The target is a bacterial response regulator.

Target sequence: MSRILVVDDNVLNLQLACITLEMAGHETLGASDGRKAIEVAESEPLDLILMDLRMPVMDGKHAMKHIKANERTRHIPVVALTASAMKGERELLLASGFDGYIDKPIDVNSFAHTIAEFLPKG

Starting minibinder sequence: PSPKQILLIQALPLLQAIVANPKLSDKQKARHMARIFKNKDFIELMKNIEPEDEGIGEELEKLYKIYIELEARQ

Predicted structure:
Amino acid sequence: MSRILVVDDNVLNLQLACITLEMAGHETLGASDGRKAIEVAESEPLDLILMDLRMPVMDGKHAMKHIKANERTRHIPVVALTASAMKGERELLLASGFDGYIDKPIDVNSFAHTIAEFLPKG
Amino acid sequence: PSPKQILLIQALPLLQAIVANPKLSDKQKARHMARIFKNKDFIELMKNIEPEDEGIGEELEKLYKIYIELEARQ
Repeated sequence: MSRILVVDDNVLNLQLACITLEMAGHETLGASDGRKAIEVAESEPLDLILMDLRMPVMDGKHAMKHIKANERTRHIPVVALTASAMKGERELLLASGFDGYIDKPIDVNSFAHTIAEFLPKG
Repeated sequence: PSPKQILLIQALPLLQAIVANPKLSDKQKARHMARIFKNKDFIELMKNIEPEDEGIGEELEKLYKIYIELEARQ
């Protein structure tokens, strides 16, 4: 199916998302911070990056901008995972360069369907 | 919902979906369930379930017993 990178500094959150996608037939890679996410994106073929924003050390926005700046990786859609956003934050995420956003908590029954819109093959 | 409740809301239906999935072998089910049940943060969550979440706790205990049985077969 597709190779999806999930980025979250909380191991349980990372595992829950990865298992959900794997049950839908996708291959997953995990990264615990934005720097590692950049390293994986530069070394592995990816179809999508799901980027948690609650990573205060290297936030998802910084990592996304680095990925979009690199000609080898800019083609990879980067979708934000957000648990809570102030009014207008979702619009700011798209304006900053994210290709989309998905609200947390992740709904196990719909998550694979929701991410399908961001995958290269429709 | 609190961070704890968010994890419960996500974990329970995922574990139920793993168990019910006819395409997964018992070994595959045990492997996926272990990634949740052996996680230290999830273990603490299970130990500290609030009274208002007792029903979720009971369902998680049933799933844990299934996981232990699946693991024992490996």

All structures and binding outcomes described here are computer predictions, not measurements.

Round 1. What does I18Q + R35D, in the binder's first and second helices, do to the starting design?

Result: Predicted affinity falls sharply, and the starting design remains the parent, the design that receives the next mutations. Binder Ile18 rests on target Ile19 and Met23, while binder Arg35 hydrogen-bonds to target Gln15, lies against Ile19 and forms a salt bridge with Glu22. The variant cannot be placed reliably on the target. Lost hydrophobic contact and an acid facing Glu22 are both plausible causes.

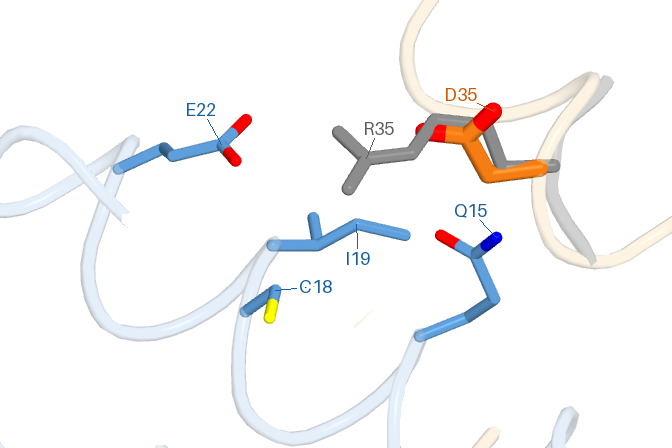
R35D laid onto the parent's pose near target Gln15, Ile19 and Glu22, with the old side chain gray, the new one orange and target residues blue. Here and below, any dashes link polar atoms that lie close in one sampled model; the description keeps to bonds found in a majority of the models.

Round 2. How does H32K, in the second helix, affect binding?

Result: It is predicted to strengthen binding, and the variant becomes the parent. Binder His32 touched target Ile19; the lysine forms a salt bridge with target Glu22 and lies against Met23. A flexible, positive side chain seems to suit this acidic spot, although binder Ile18 loses contact with target Ile19.

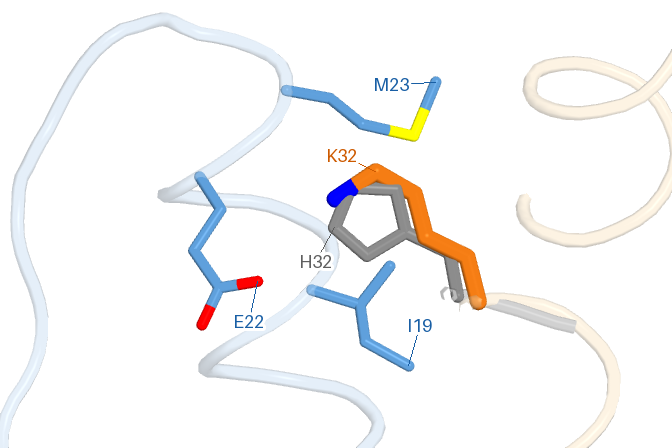
H32K beside target Ile19, Glu22 and Met23.

Round 3. What follows from I18R, in the first helix?

Result: The variant is predicted to bind far worse and is dropped. The parent's Ile18 sits against target Met23, and with arginine there is no dependable bound model. This hydrophobic patch probably accommodates a long, charged side chain poorly.

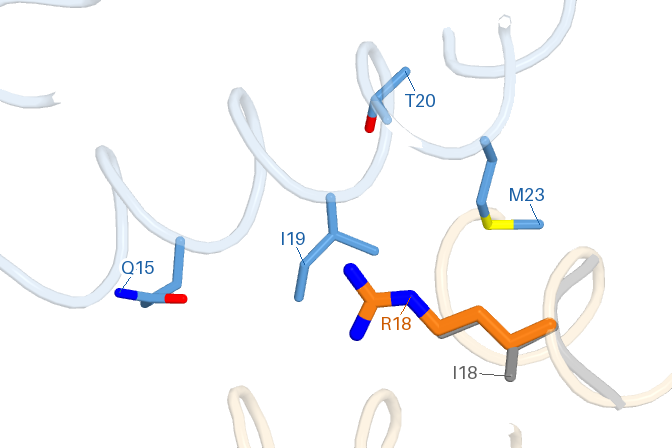
I18R laid onto the parent's pose near target Ile19, Thr20 and Met23.

Round 4. How does I6W + N39M, in the first helix and the loop after the second, compare with the parent?

Result: It comes out behind in the prediction, so the parent stays. Binder Ile6 touches target Ala83, Lys104 and Pro105; tryptophan keeps only Pro105, which binder Ile9 no longer reaches. Binder Met39 retains the asparagine's contact with target Leu12 and adds Val11 and Gln15. A poor fit of the bulky ring may outweigh those gains, but neither mutation is tested alone.

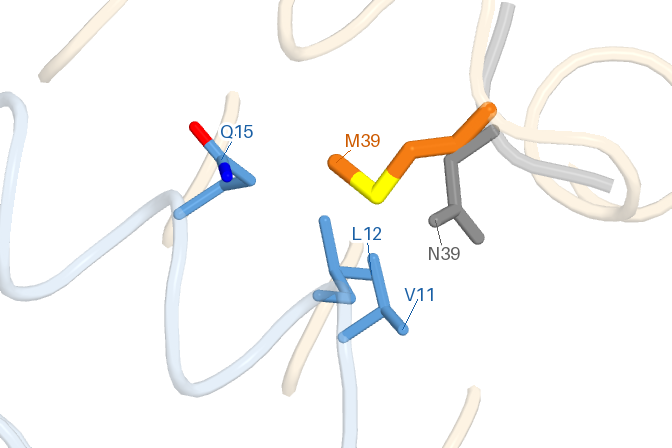
N39M beside target Val11, Leu12 and Gln15.

Round 5. What happens with I6Y + I18R, both in the first helix?

Result: The predicted effect is strongly negative, and neither mutation is kept. The two isoleucines contacted the target around Pro105 and at Met23, respectively, but the variant's placement is too uncertain to assign new contacts. I18R alone causes a similar fall, so little can be concluded about the tyrosine.

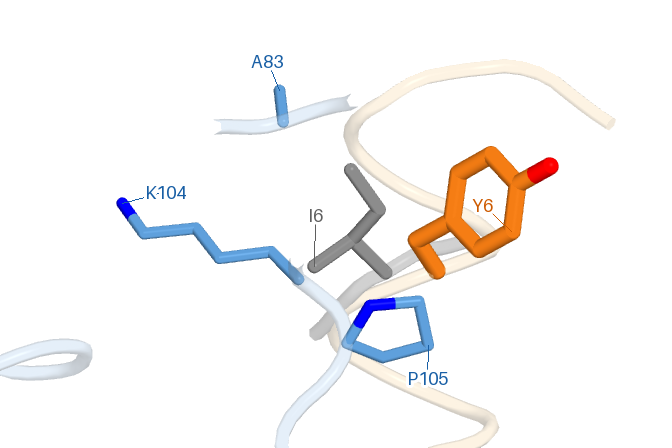
I6Y laid onto the parent's pose near target Ala83, Lys104 and Pro105.

Round 6. What is the effect of the loop mutation N39A?

Result: Predicted binding is about the same, and the parent is retained. Alanine touches target Leu12 as asparagine did, suggesting that the amide is dispensable. Binder Ile18 regains target Ile19, while binder Ile9, Gln10 and Leu14 lose packing against target Pro105, Ile106 and Thr20, respectively.

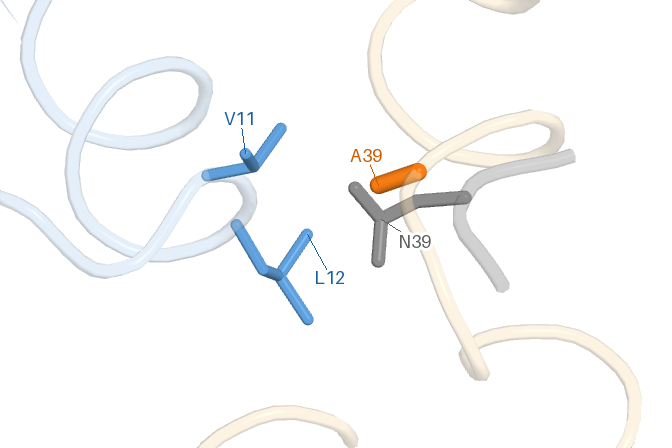
N39A beside target Val11 and Leu12.

Round 7. How does the design respond to K40L, in the third helix?

Result: It comes out roughly level in the prediction, and the mutation is set aside. Binder Lys40 has no consistent partner, and leucine only grazes target Leu12. Other contacts shift in ways that may cancel: binder Gln10 gains target Leu16, for example, while binder Leu7 loses target Leu12.

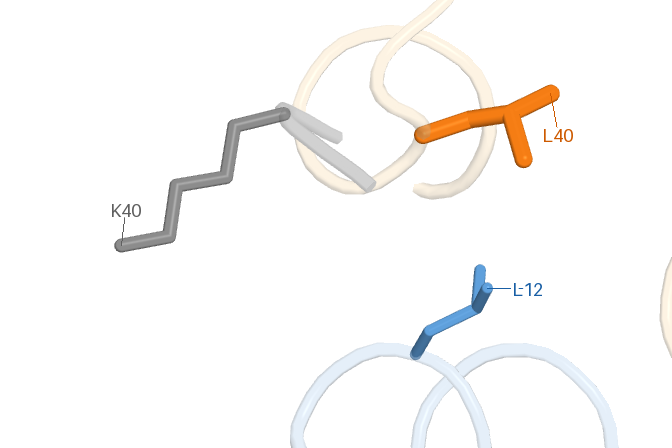
K40L near target Leu12, with the parent laid onto the variant's pose.

Round 8. What does I68K do in the fourth helix?

Result: Predicted affinity is essentially unchanged, so the parent stays. Neither side chain makes lasting contact with the target, which probably explains why exchanging a hydrophobic group for a charge matters so little.

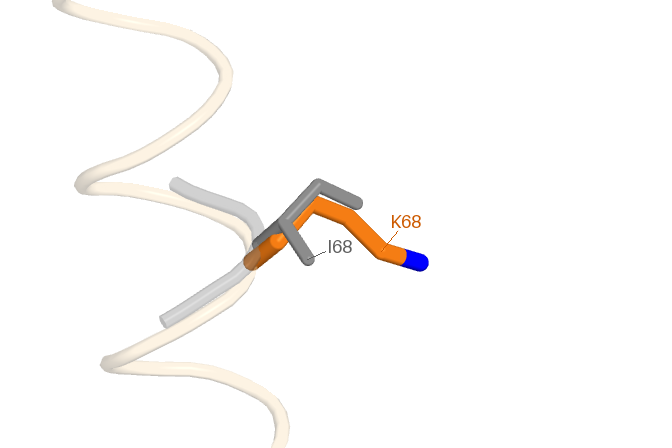
I68K, with no target residue close enough to be drawn.

Round 9. How does L14E, in the first helix, fare?

Result: It is predicted to weaken binding greatly and is discarded. Binder Leu14 nestles among target Leu16, Ile19, Thr20 and Val108, whereas the glutamate variant finds no convincing bound arrangement. The likely cost is stripping water from a carboxylate in a largely nonpolar site with no positive charge to compensate.

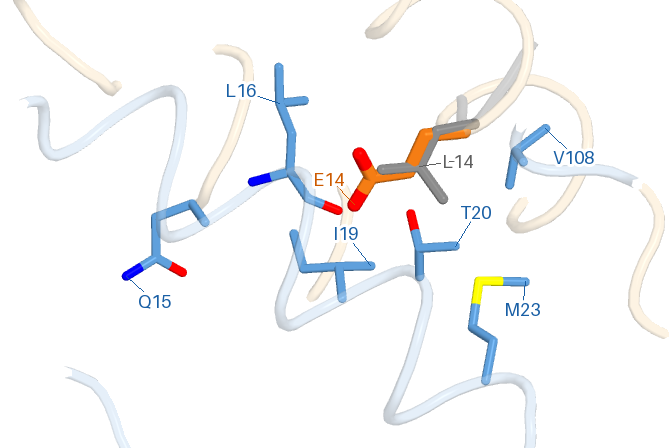
L14E laid onto the parent's pose among target Leu16, Ile19, Thr20 and Val108.

Round 10. What comes of A11S + N39A, in the first helix and the loop before the third?

Result: Predicted affinity rises, and both mutations pass into the new parent. Binder Ala11 brushed target Leu16, and serine brushes Leu12 too. Binder Ala39 adds target Val11 to the asparagine's Leu12 contact. Binder Gln10 and Asp41 gain hydrogen bonds to the target backbone at Val108 and Val11, respectively, although some packing on target Pro105 and Ile106 disappears. Since N39A alone is neutral, the serine or the combination may settle the binder into a position that allows these bonds.

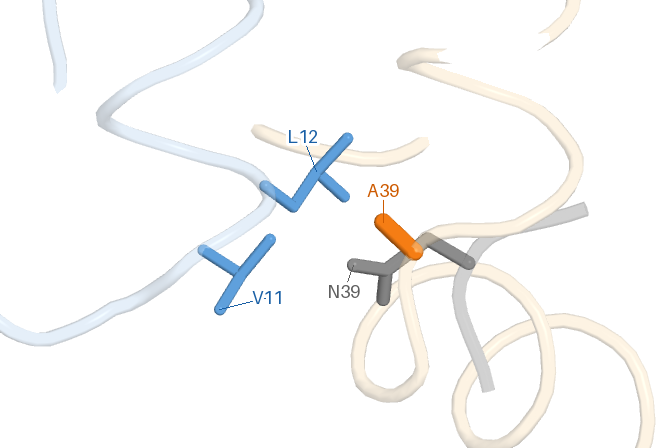
N39A with target Val11 and Leu12.

Round 11. Where does A17K + K40L, in the first and third helices, leave the design?

Result: The variant is predicted to bind worse and is not kept. Binder Ala17 skimmed target Met23, whereas lysine hydrogen-bonds to target Asn109. Binder position 40, previously unengaged, now meets target Leu12. However, binder Asp41 loses its bond to the target's Val11 backbone, and binder Arg35 and Ile36 lose packing on target Gln15 and Leu16. The new contacts seem not to repay the disturbance to existing ones.

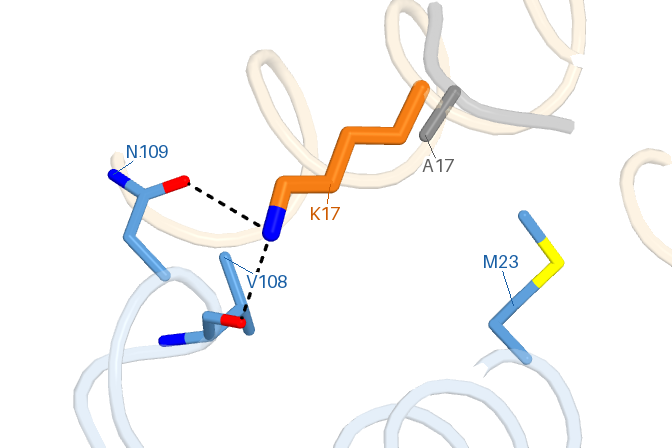
A17K beside target Met23, Val108 and Asn109.

Round 12. What is the effect of P13Y + L45M, also in the first and third helices?

Result: The pair comes out ahead in the prediction and is carried forward. Binder Pro13 lay against target Val108, while tyrosine only grazes Val108 and Asn109. Binder Met45 packs against target Leu12, which leucine hardly reached. Binder Asp41 gains a hydrogen bond to target Asn10, and binder Gln10 and Lys40 pick up target Ile106 and Val11. Flexible methionine may fit better around Leu12, but the credit cannot be divided between the mutations.

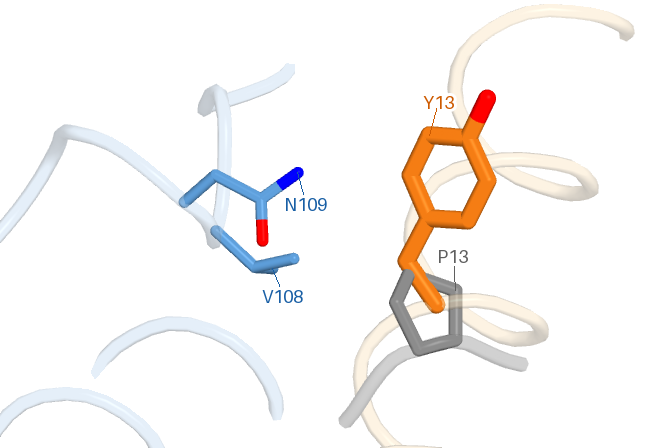
P13Y beside target Val108 and Asn109.

Round 13. How does Q10L + S11F, at adjacent first-helix positions, change binding?

Result: Predicted affinity falls steeply, and the parent stands. Binder Gln10 lies along target Ile106, Asp107 and Val108 and hydrogen-bonds to the Val108 backbone. Leucine touches target Leu16 and Val108, but its side chain cannot make that bond. Binder Phe11 presses on target Leu12, Gln15 and Leu16, where serine made only light contact. The missing bond, crowding by the ring, or both could be responsible.

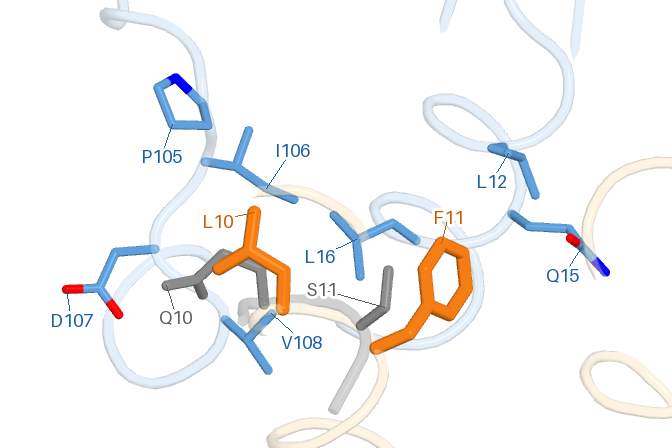
Q10L + S11F among target Leu12, Gln15, Leu16 and Pro105 through Val108.

Round 14. What happens with K32I + A39G, in the second helix and the following loop?

Result: The variant comes out far behind in the prediction and is dropped. Binder Lys32 spans target Ile19 and Met23 and pairs with Glu22; isoleucine keeps just a glancing contact with Ile19. Binder Gly39 gives up the alanine's hold on target Val11 and Leu12 and may loosen the loop. Either loss could contribute.

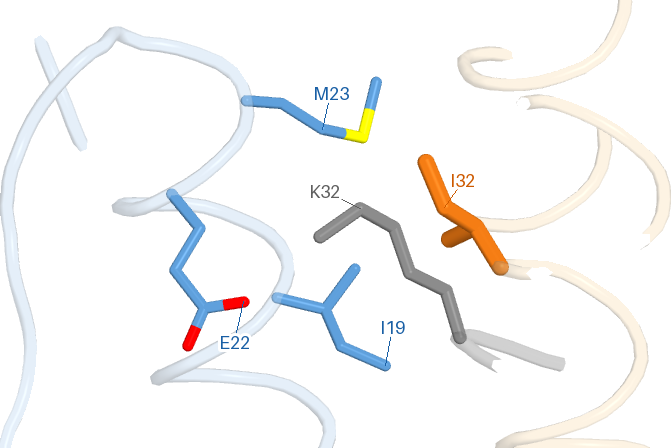
K32I beside target Ile19, Glu22 and Met23.

Round 15. What does L14Y + A17L do in the first helix?

Result: The pair is predicted to weaken binding substantially, leaving the parent in place. Binder Tyr14 keeps the leucine's contacts with target Leu16 and Val108 and hydrogen-bonds to Thr20, but loses Ile19. Binder Leu17 lacks even the alanine's faint touch on target Met23. Binder Leu7 and Gln10 also lose packing along the target's Pro105 to Asp107 stretch, suggesting that the larger residues displace the helix.

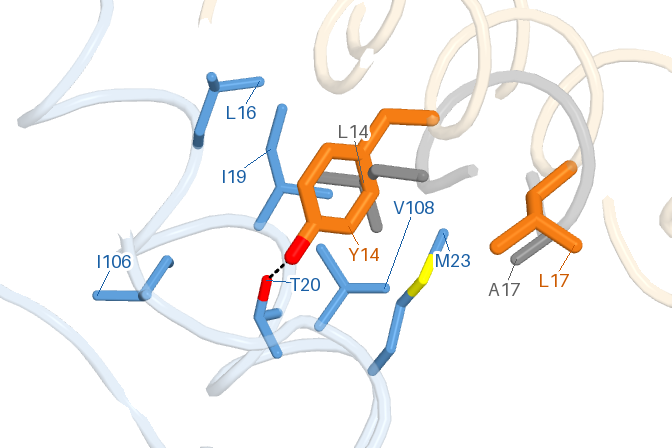
L14Y + A17L near target Leu16, Ile19, Thr20, Met23 and Val108.

Round 16. How does Q10Y, in the first helix, compare with the parent?

Result: The predicted effect is negative, and the mutation is not adopted. Tyrosine keeps contact with target Ile106 and Val108, adds Leu16 and hydrogen-bonds to Thr20, but gives up the glutamine's Asp107 contact and Val108 backbone bond. Binder Leu14 also loses target Val108. As with the variant carrying Q10L, other contacts appear not to replace the backbone bond.

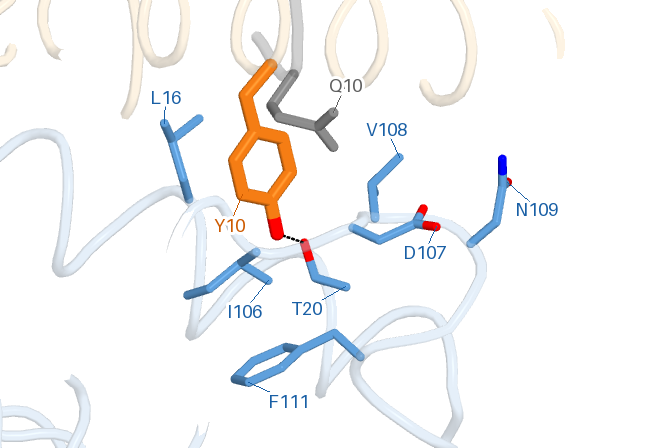
Q10Y among target Leu16, Thr20, Ile106, Asp107 and Val108.

Round 17. What follows from K32G + R35Y, both in the second helix?

Result: The variant is predicted to bind much worse and is discarded. Binder Lys32 and Arg35 both form salt bridges with target Glu22 and touch Ile19, and the arginine also hydrogen-bonds to target Gln15. No trustworthy complex emerges for the variant. Removing both positive charges is a likely cause, and glycine may also destabilize the helix.

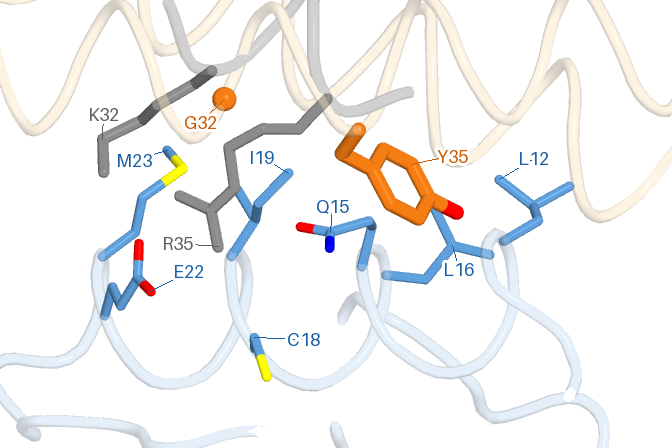
K32G + R35Y laid onto the parent's pose near target Gln15, Ile19, Glu22 and Met23.

The best design is the parent from round 12, carrying A11S + P13Y + H32K + N39A + L45M. It is predicted to bind far better than the starting design, and its interface is modelled with confidence.

Final sequence: PSPKQILLIQSLYLLQAIVANPKLSDKQKARKMARIFKAKDFIEMMKNIEPEDEGIGEELEKLYKIYIELEARQ

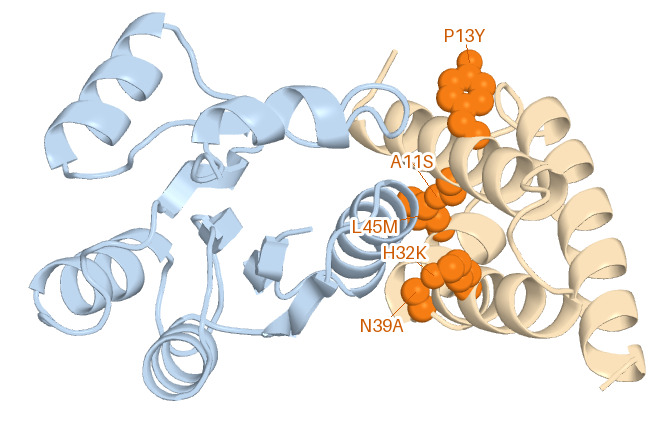
The final complex, with the target pale blue, the binder pale orange and side chains that differ from the start as orange spheres.

The predictions favor a binder that covers the target's hydrophobic patch of Leu16, Ile19, Met23 and Val108 with medium-sized aliphatic side chains, here binder Leu14, Ile18 and Ile36. Binder Leu7, Ala39, Phe42 and Met45 surround target Leu12, while binder Ile6 and Leu7 cover target Pro105. Small residues at binder positions 11 and 39 are favored as a pair, as are Tyr13 and Met45.

The favored polar contacts border this patch. Long, positive side chains at binder positions 32 and 35 pair with target Glu22. Binder Gln10 bonds to the target's Val108 backbone, and binder Asp41 bonds to target Asn10 and the backbone of Val11 and Leu12.

The predictions argue against charge at binder positions 14 and 18, against replacing Gln10 with a hydrophobic or aromatic residue, and against removing the partners of target Glu22. Aromatic rings at binder positions 6, 11 and 14, larger residues at 17 and glycine at 32 or 39 also look unfavorable, though each is seen only alongside another mutation.